# Designing a minibinder for ribosomal RNA large subunit methyltransferase H

The target is ribosomal RNA large subunit methyltransferase H from Rhodospirillales.

Target sequence: MKLIAVGKLKAGPERELLDRYCSRLRPKLEIVEVAQGRGAPAELKRREADALLAACPDNAFLVAMDEGGKLVDSRVFSSQLQGWQESGRPVCFMIGGAEGFDAAIIQRADAVFSLGKLTWPHMLVRVMLAEQLFRAQAIQMGHPYHKAGRP

Starting binder sequence: GRYTSVDYLLALVLAMRRQVDARGLGADEFARLSDEEFDAVIGEEWREHGYGPLPDEARAIYREYRRRLR

Computed backbone of the complex, before any changes:
């Protein structure tokens, strides 16, 4: 799996927690960080979209993480992820910059999902995604990380 | 103290996940919880992780996180 995100997540507790979850993911999550765009909002978003798409495999199943996307519980997300992984295409997640995605990203995306409202500290979004992915894996494997009786 | 910034962040992330799964809460709704509701949610995650009761020092740290989330 691949995550392509706008901006660098600096060293700190968010990076440490992200690395902790990623170390437990199978398949491995490769994280690629692209530069924050500059210029007026429309130009900034277009530049970020170009960089995101350039880092994305041509045949990827692309999941855009966007506030307007589908918000689901962890069991539904786990079932969705399993289906994407069984498609035979590499699964690629995208996290946009502060201005959000250019329309080109949403139009290209095969799925658009939400982790909740993403206007909060951008430093948490990668951690929330990595935790969601590990929880989805735990559900698939019957691992007690996701306790029986939780939705 | 005995707990690090990563420990506090982990409990916050787990609490956010639980609220989304149980209630469909987004970040805005989570930020709107009363202090008592928030402490109960975080305390549950704290205990599930094996840390015991939520200490007063942790409450101050989570008040700061909550301000940033709002």
């Amino acid at each position: 799996m691949k995550l392509i995100a706008v901006g660098k997540l600096k060293a700190g507790p968010e990076r440490e927690l992200l690395d902790r979850y990623c170390s437990r993911l199978r398949p491995k999550l490769e994280i690629v960080e692209v530069a924050q765009g500059r210029g007026a909002p429309a130009e900034l978003k277009r530049r970020e979209a170009d960089a995101l798409l350039a880092a994305c495999p041509d045949n990827a199943f692309l999941v855009a993480m966007d506030e307007g996307g589908k918000l689901v519980d962890s069991r539904v997300f786990s079932s969705q992820l399993q289906g994407w992984q069984e498609s035979g295409r590499p699964v690629c997640f995208m996290i946009g910059g502060a201005e959000g995605f250019d329309a080109a990203i949403i139009q290209r995306a095969d799925a658009v999902f939400s982790l909740g409202k993403l206007t909060w500290p951008h430093m948490l979004v990668r951690v929330m995604l990595a935790e969601q992915l590990f929880r989805a894996q735990a559900i698939q494997m019957g691992h007690p990380y996701h306790k029986a009786g939780r939705p | 103290g005995r707990y690090t910034s990563v420990d506090y962040l982990l409990a916050l992330v787990l609490a956010m996940r639980r609220q989304v799964d149980a209630r469909g809460l987004g970040a805005d709704e989570f930020a709107r919880l009363s202090d008592e509701e928030f402490d109960a949610v975080i305390g549950e995650e704290w205990r599930e992780h094996g840390y015991g009761p939520l200490p007063d020092e942790a409450r101050a740290i989570y008040r700061e996180y909550r301000r940033r989330l709002r």

All structures and outcomes here come from computation, and none is measured in the laboratory.

## Round 1

Problem: What does L9D/V13I/R68G do to the starting binder?

Solution: The variant underperforms badly in silico and cannot be placed reliably on the target. In the parent sequence, L9 in helix 1 rests against target P13, E14 and L17, and V13 meets target M128 and E131, while R68 in helix 4 only grazes the target. An aspartate near target E14 may be repelled, but the swaps are not tested separately.

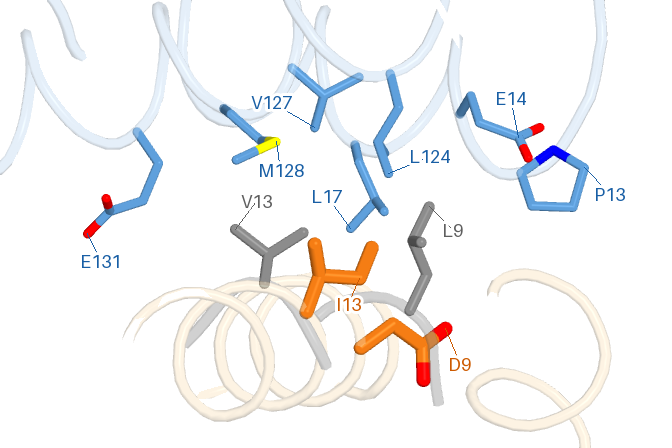
V13I and L9D near target P13, E14, L17, M128 and E131, with old side chains gray, new ones orange and target residues blue. Throughout, dashed lines are the polar contacts of just the one model drawn; the text follows the consensus of the predictions, so the two can differ.

## Round 2

Problem: How does D21Y in helix 1 fare?

Solution: It is predicted to be very harmful and is dropped. Binder D21 hydrogen-bonds to target S74 and forms a salt bridge with target R150. The tyrosine variant has no dependable model, so it is unclear whether the trouble lies in what is removed or what is added.

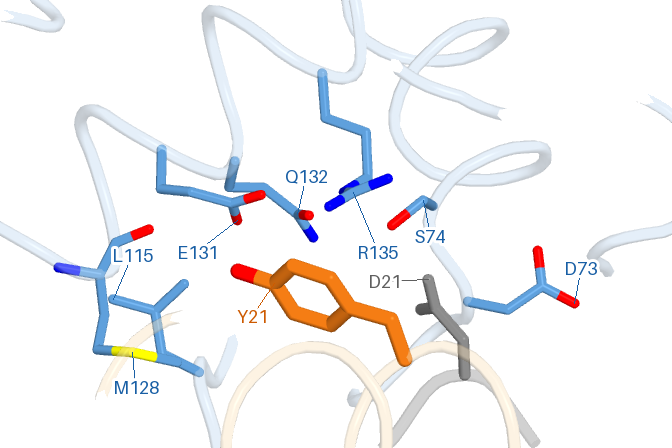
D21Y laid onto the parent's pose, near target D73, S74 and R135.

## Round 3

Problem: What follows from V6Y/R18Q/V20L, all in helix 1?

Solution: The predicted effect is strongly negative, and the parent sequence stays. Binder V6 sits against target P13, E16 and L17, V20 touches target L71, and R18 lies near the like-charged target R150. Tyrosine may be too bulky at position 6, though there is no trustworthy complex to confirm this.

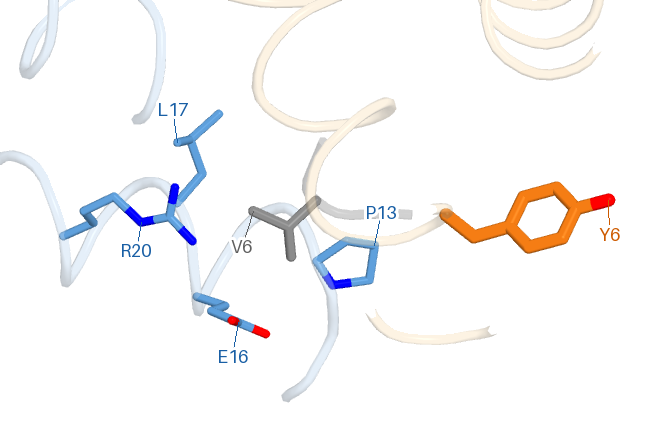
V6Y laid onto the parent's pose, beside target P13, E16, L17 and R20.

## Round 4

Problem: What happens with L14F in helix 1?

Solution: This variant is predicted to bind far more weakly and is discarded. Binder L14 only brushes target Y21, E131, R135 and Y145, yet phenylalanine leaves the binding mode uncertain. Light contact apparently does not guarantee room for a rigid ring.

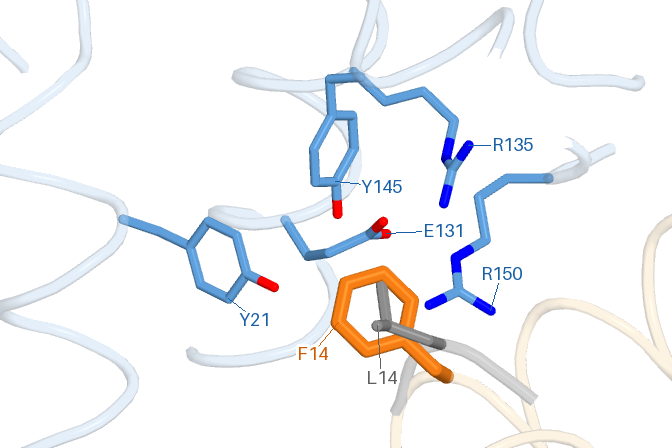
L14F among target Y21, E131, R135 and Y145.

## Round 5

Problem: How does L10I/R17L/R68K compare with the parent sequence?

Solution: It underperforms by a wide margin in silico, with no reliable placement. Binder L10 lies against target L17 and Y21. Binder R17, also in helix 1, pairs with target E131 and hydrogen-bonds to target Q132 and the M128 backbone. A leucine side chain cannot make those polar links, a plausible cause, although the other swaps may contribute.

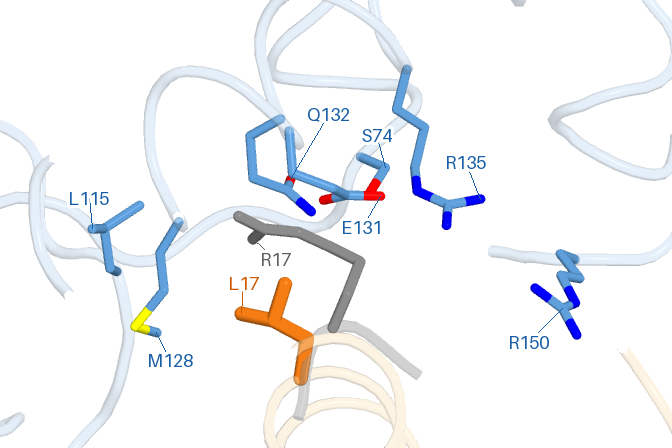
R17L near target M128, E131, Q132 and R135.

## Round 6

Problem: What is the effect of E48L in helix 3?

Solution: The swap is predicted to be harmful and is not kept. Binder E48 skims target K147, whereas leucine skims target R150. Elsewhere, binder M16 gains contact with target W120, but binder D21 loses its salt bridge to R150. An acid probably suits this basic target loop better.

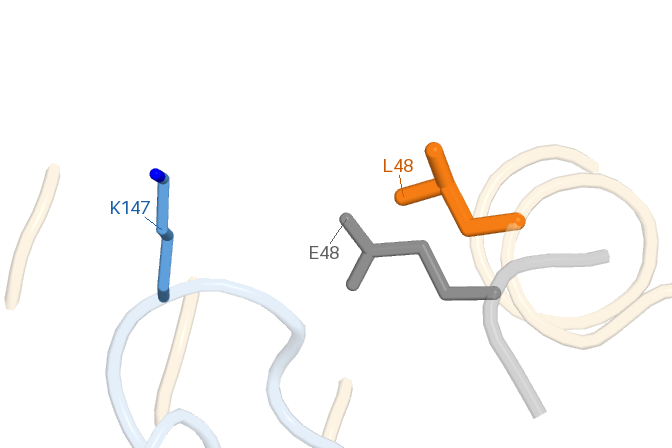
E48L beside target K147.

## Round 7

Problem: What comes of L10A/R18Y/G24Y?

Solution: Much weaker binding is predicted, and no convincing complex emerges. Alanine probably gives up binder L10's packing against target L17 and Y21. The tyrosines add bulk at binder R18, near target R150, and at the loop residue G24, near target L71. Any of these could be responsible, and all are dropped.

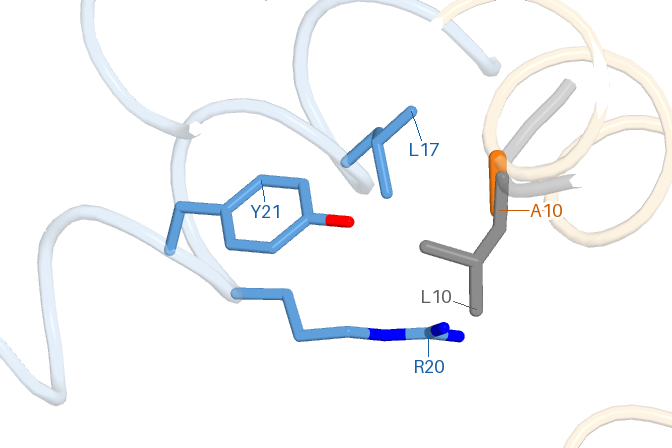
L10A facing target L17, R20 and Y21.

## Round 8

Problem: How does helix 1 respond to V6A/M16Q/A22L?

Solution: The combination is predicted to be very harmful, so the starting binder remains the parent sequence. There, V6 contacts target P13, E16 and L17, M16 leans on target M128, and A22 lightly touches target P151. With the variant's position unresolved, the contacts cannot identify the cause.

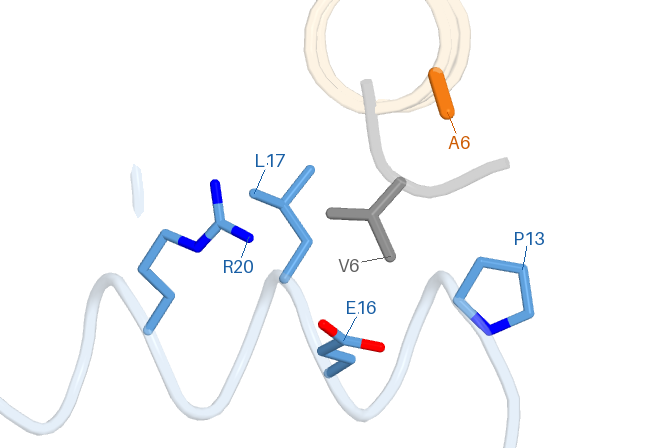
V6A laid onto the parent's pose, near target P13, E16 and L17.

## Round 9

Problem: What does V6A/L10E/M16H do in the same helix?

Solution: It outperforms the parent sequence in silico and replaces it. Binder E10 keeps leucine's packing against target L17 and Y21 while adding a salt bridge to target R20 and a hydrogen bond to Y21. Binder A6 still touches target P13 and E16, and H16 meets target W120 instead of M128.

Nearby, binder D7 also pairs with target R20 and L14 settles against target E131, while binder V13 and R17 lose contacts with target M128. Glutamate plausibly fits because its stem packs while its charged tip finds polar partners, but the gain belongs to the swaps together.

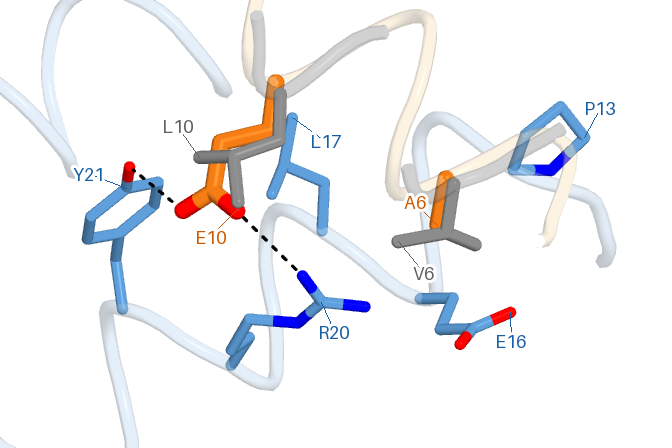
V6A and L10E along target P13, E16, L17, R20 and Y21.

## Round 10

Problem: What difference does T4S/S5A/V41L make?

Solution: The set is predicted to be harmless but brings no gain and is not kept. In the binder's opening loop, S4 hydrogen-bonds to target R20, which T4 only grazes. Binder A5 touches target P13 just as serine does, and position 41 in helix 3 has no lasting target contact either way.

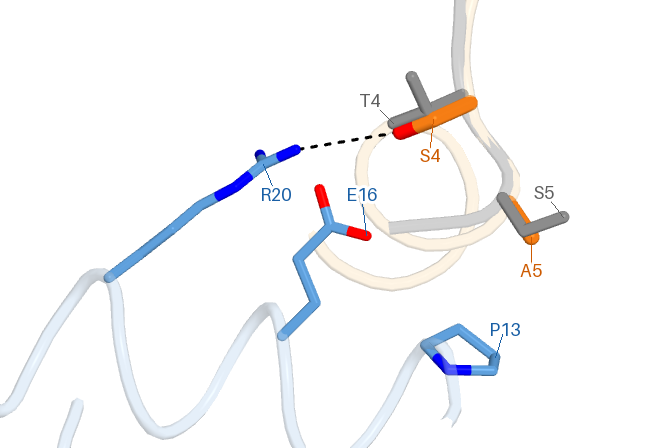
T4S and S5A near target P13, E16 and R20.

## Round 11

Problem: How does V20M in helix 1 perform?

Solution: The predicted effect is neutral, and valine stays. Both side chains lie against target L71, so the extra length seems to add little. Binder R17 gains a salt bridge with target E131 without an overall benefit.

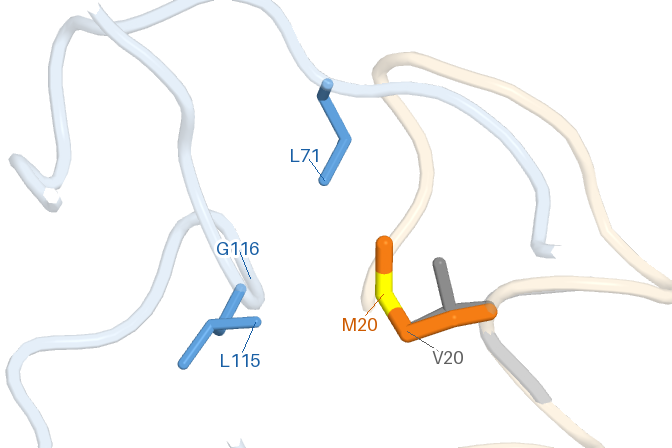
V20M beside target L71, L115 and G116.

## Round 12

Problem: What results from V13W in helix 1?

Solution: The variant is predicted to bind more weakly and is set aside. Binder V13 contacts target E131, whereas tryptophan also reaches target L115, W120, M128 and Q132 and hydrogen-bonds to E131. Despite some gains elsewhere, binder A6, D7 and L9 lose their respective contacts with target E16, R20 and P13. The large ring may lever the start of the helix away, costing more than it gains locally.

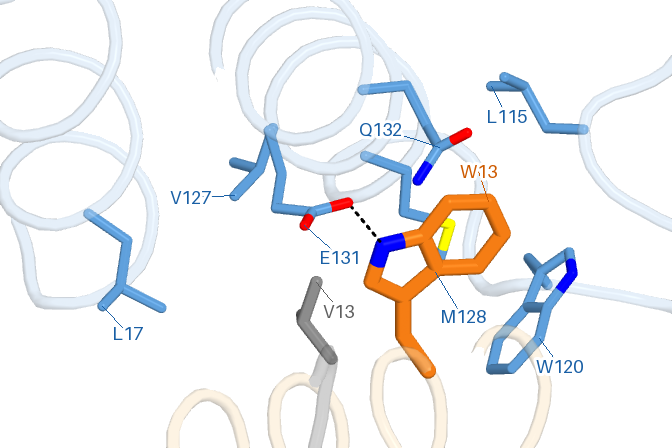
V13W among target L115, W120, M128, E131 and Q132.

## Round 13

Problem: What about L25Y, in the loop after helix 1?

Solution: It roughly matches the parent sequence in silico and is not adopted. Binder L25 rests on target L71, while tyrosine makes no persistent contact with the target. That bit of packing appears dispensable.

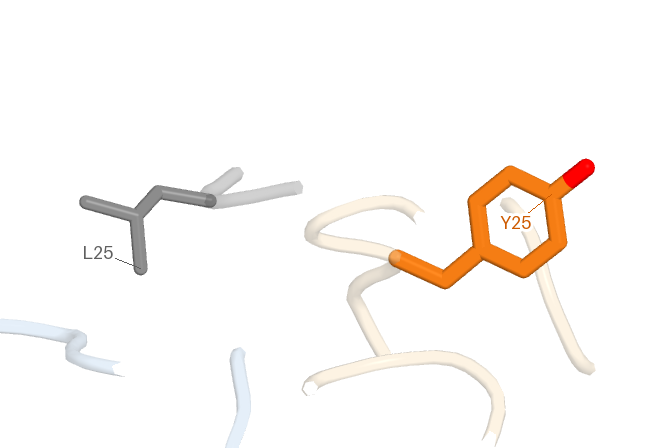
L25Y with the old binder laid onto the new pose and no target residue close enough to draw.

## Round 14

Problem: How does F30V in helix 2 turn out?

Solution: The predicted effect is negative, so phenylalanine stays. Binder F30 packs against target L118, and the shorter valine loses touch with the target. New links from binder H16 to the target L115 backbone and from binder R17 to target E131 do not compensate, suggesting that hydrophobic reach matters here.

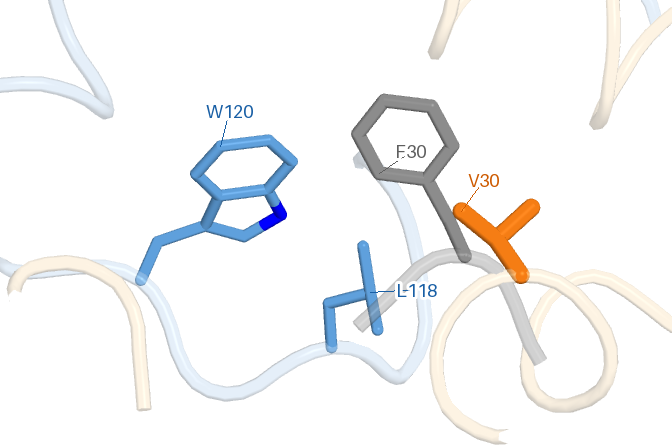
F30V near target L118 and W120.

## Round 15

Problem: What does the loop swap L25F do?

Solution: Predicted binding is about the same, and leucine is retained. Phenylalanine trades leucine's packing against target L71 for glancing contact with target L71 and K117. As with tyrosine, position 25 seems tolerant.

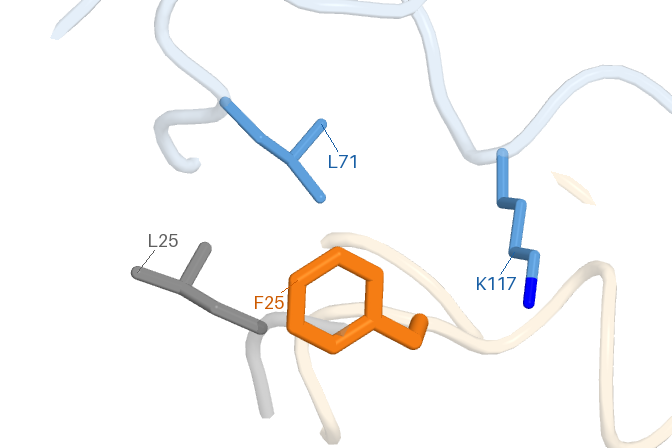
L25F near target L71 and K117, with the old binder laid onto the new pose.

## Round 16

Problem: What is the outcome of E10R/R17I/A31V?

Solution: The variant underperforms severely in silico, lacks a credible binding mode and is discarded. E10R puts a positive charge where the binder pairs with target R20, and R17I removes the group that hydrogen-bonds to target Q132. Binder A31 in helix 2 merely brushes target L118. The lost polar pairings are likely causes, though neither is isolated.

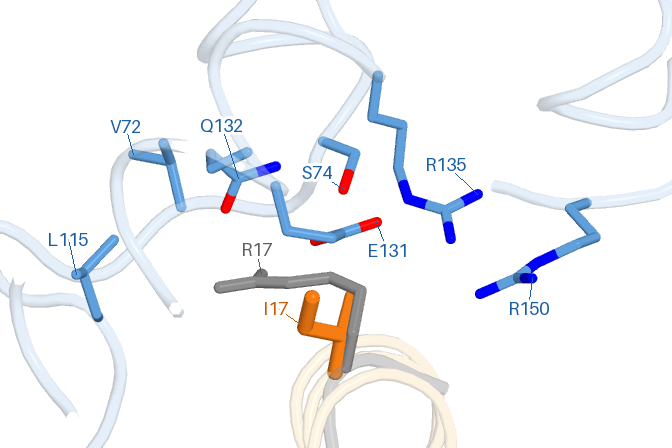
R17I laid onto the parent's pose, near target S74, E131, Q132 and R135.

## Round 17

Problem: How does the binder fare with R18E/A22F/G26I?

Solution: These swaps are predicted to be highly harmful and are dropped. Binder R18 lies near target R150, so an acid looks attractive. However, A22 sits at the edge of target P151, and G26, with no steady target contact, may give its loop needed flexibility. Without a reliable complex, the charge reversal cannot be judged apart from the added bulk.

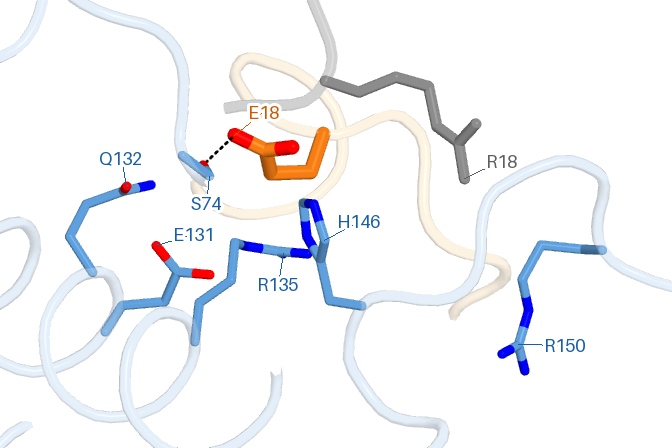
R18E near target R135, H146 and R150.

## Round 18

Problem: What happens with D21F in helix 1?

Solution: The variant is predicted to bind more tightly and becomes the parent sequence. Aspartate's hydrogen bonds to target S74 and salt bridge with target R150 give way to packing against target L71, V72, D73 and P151. Binder R17 now hydrogen-bonds to S74, and binder H16 to target W120. Binder A6 shifts from target P13 to L17, while binder V13 and R17 lose some packing.

The ring probably suits the nonpolar parts of these loops, with R17 taking over at S74. The contrast with D21Y may reflect tyrosine's hydroxyl or the different parent sequence.

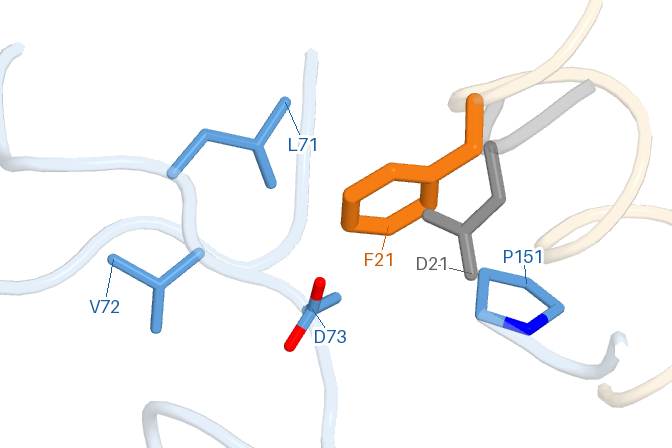
D21F against target L71, V72, D73 and P151, with the old binder laid onto the new pose.

## The final design and what the target wants

The best design in silico carries V6A/L10E/M16H from round 9 and D21F from round 18.

Final binder sequence: GRYTSADYLEALVLAHRRQVFARGLGADEFARLSDEEFDAVIGEEWREHGYGPLPDEARAIYREYRRRLR

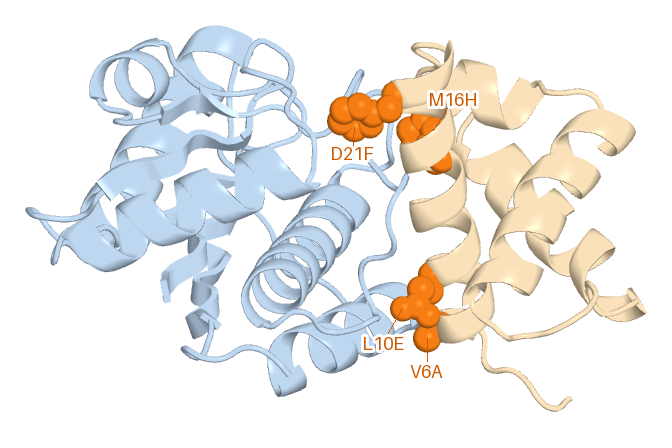
The whole final complex, with the target pale blue, the binder pale orange and side chains that differ from the start as orange spheres.

The predictions favor an interface carried mainly by binder helix 1. At one end, a small residue at position 6 and leucine at 9 cover the target helix around P13 and L17, while acids at 7 and 10 pair with target R20. Further along, histidine at 16 hydrogen-bonds to target W120, arginine at 17 to target S74 and Q132, and phenylalanine at 21 packs between the target's L71 and P151 loops. Of the retained swaps, only D21F is tested alone.

Beyond that helix, the models favor a large hydrophobic residue at binder position 30 and glutamate at 48, which joins binder E45 in pairing with target R150. Binder A27 and L69 add packing around target W120, and position 25 tolerates aromatic swaps without benefit.

The predictions argue against tryptophan at binder position 13, phenylalanine at 14 and, at least in the starting binder, tyrosine at 21. Less directly, since the evidence comes from combined swaps, they also disfavor a positive charge at 10 and an aliphatic residue at 17.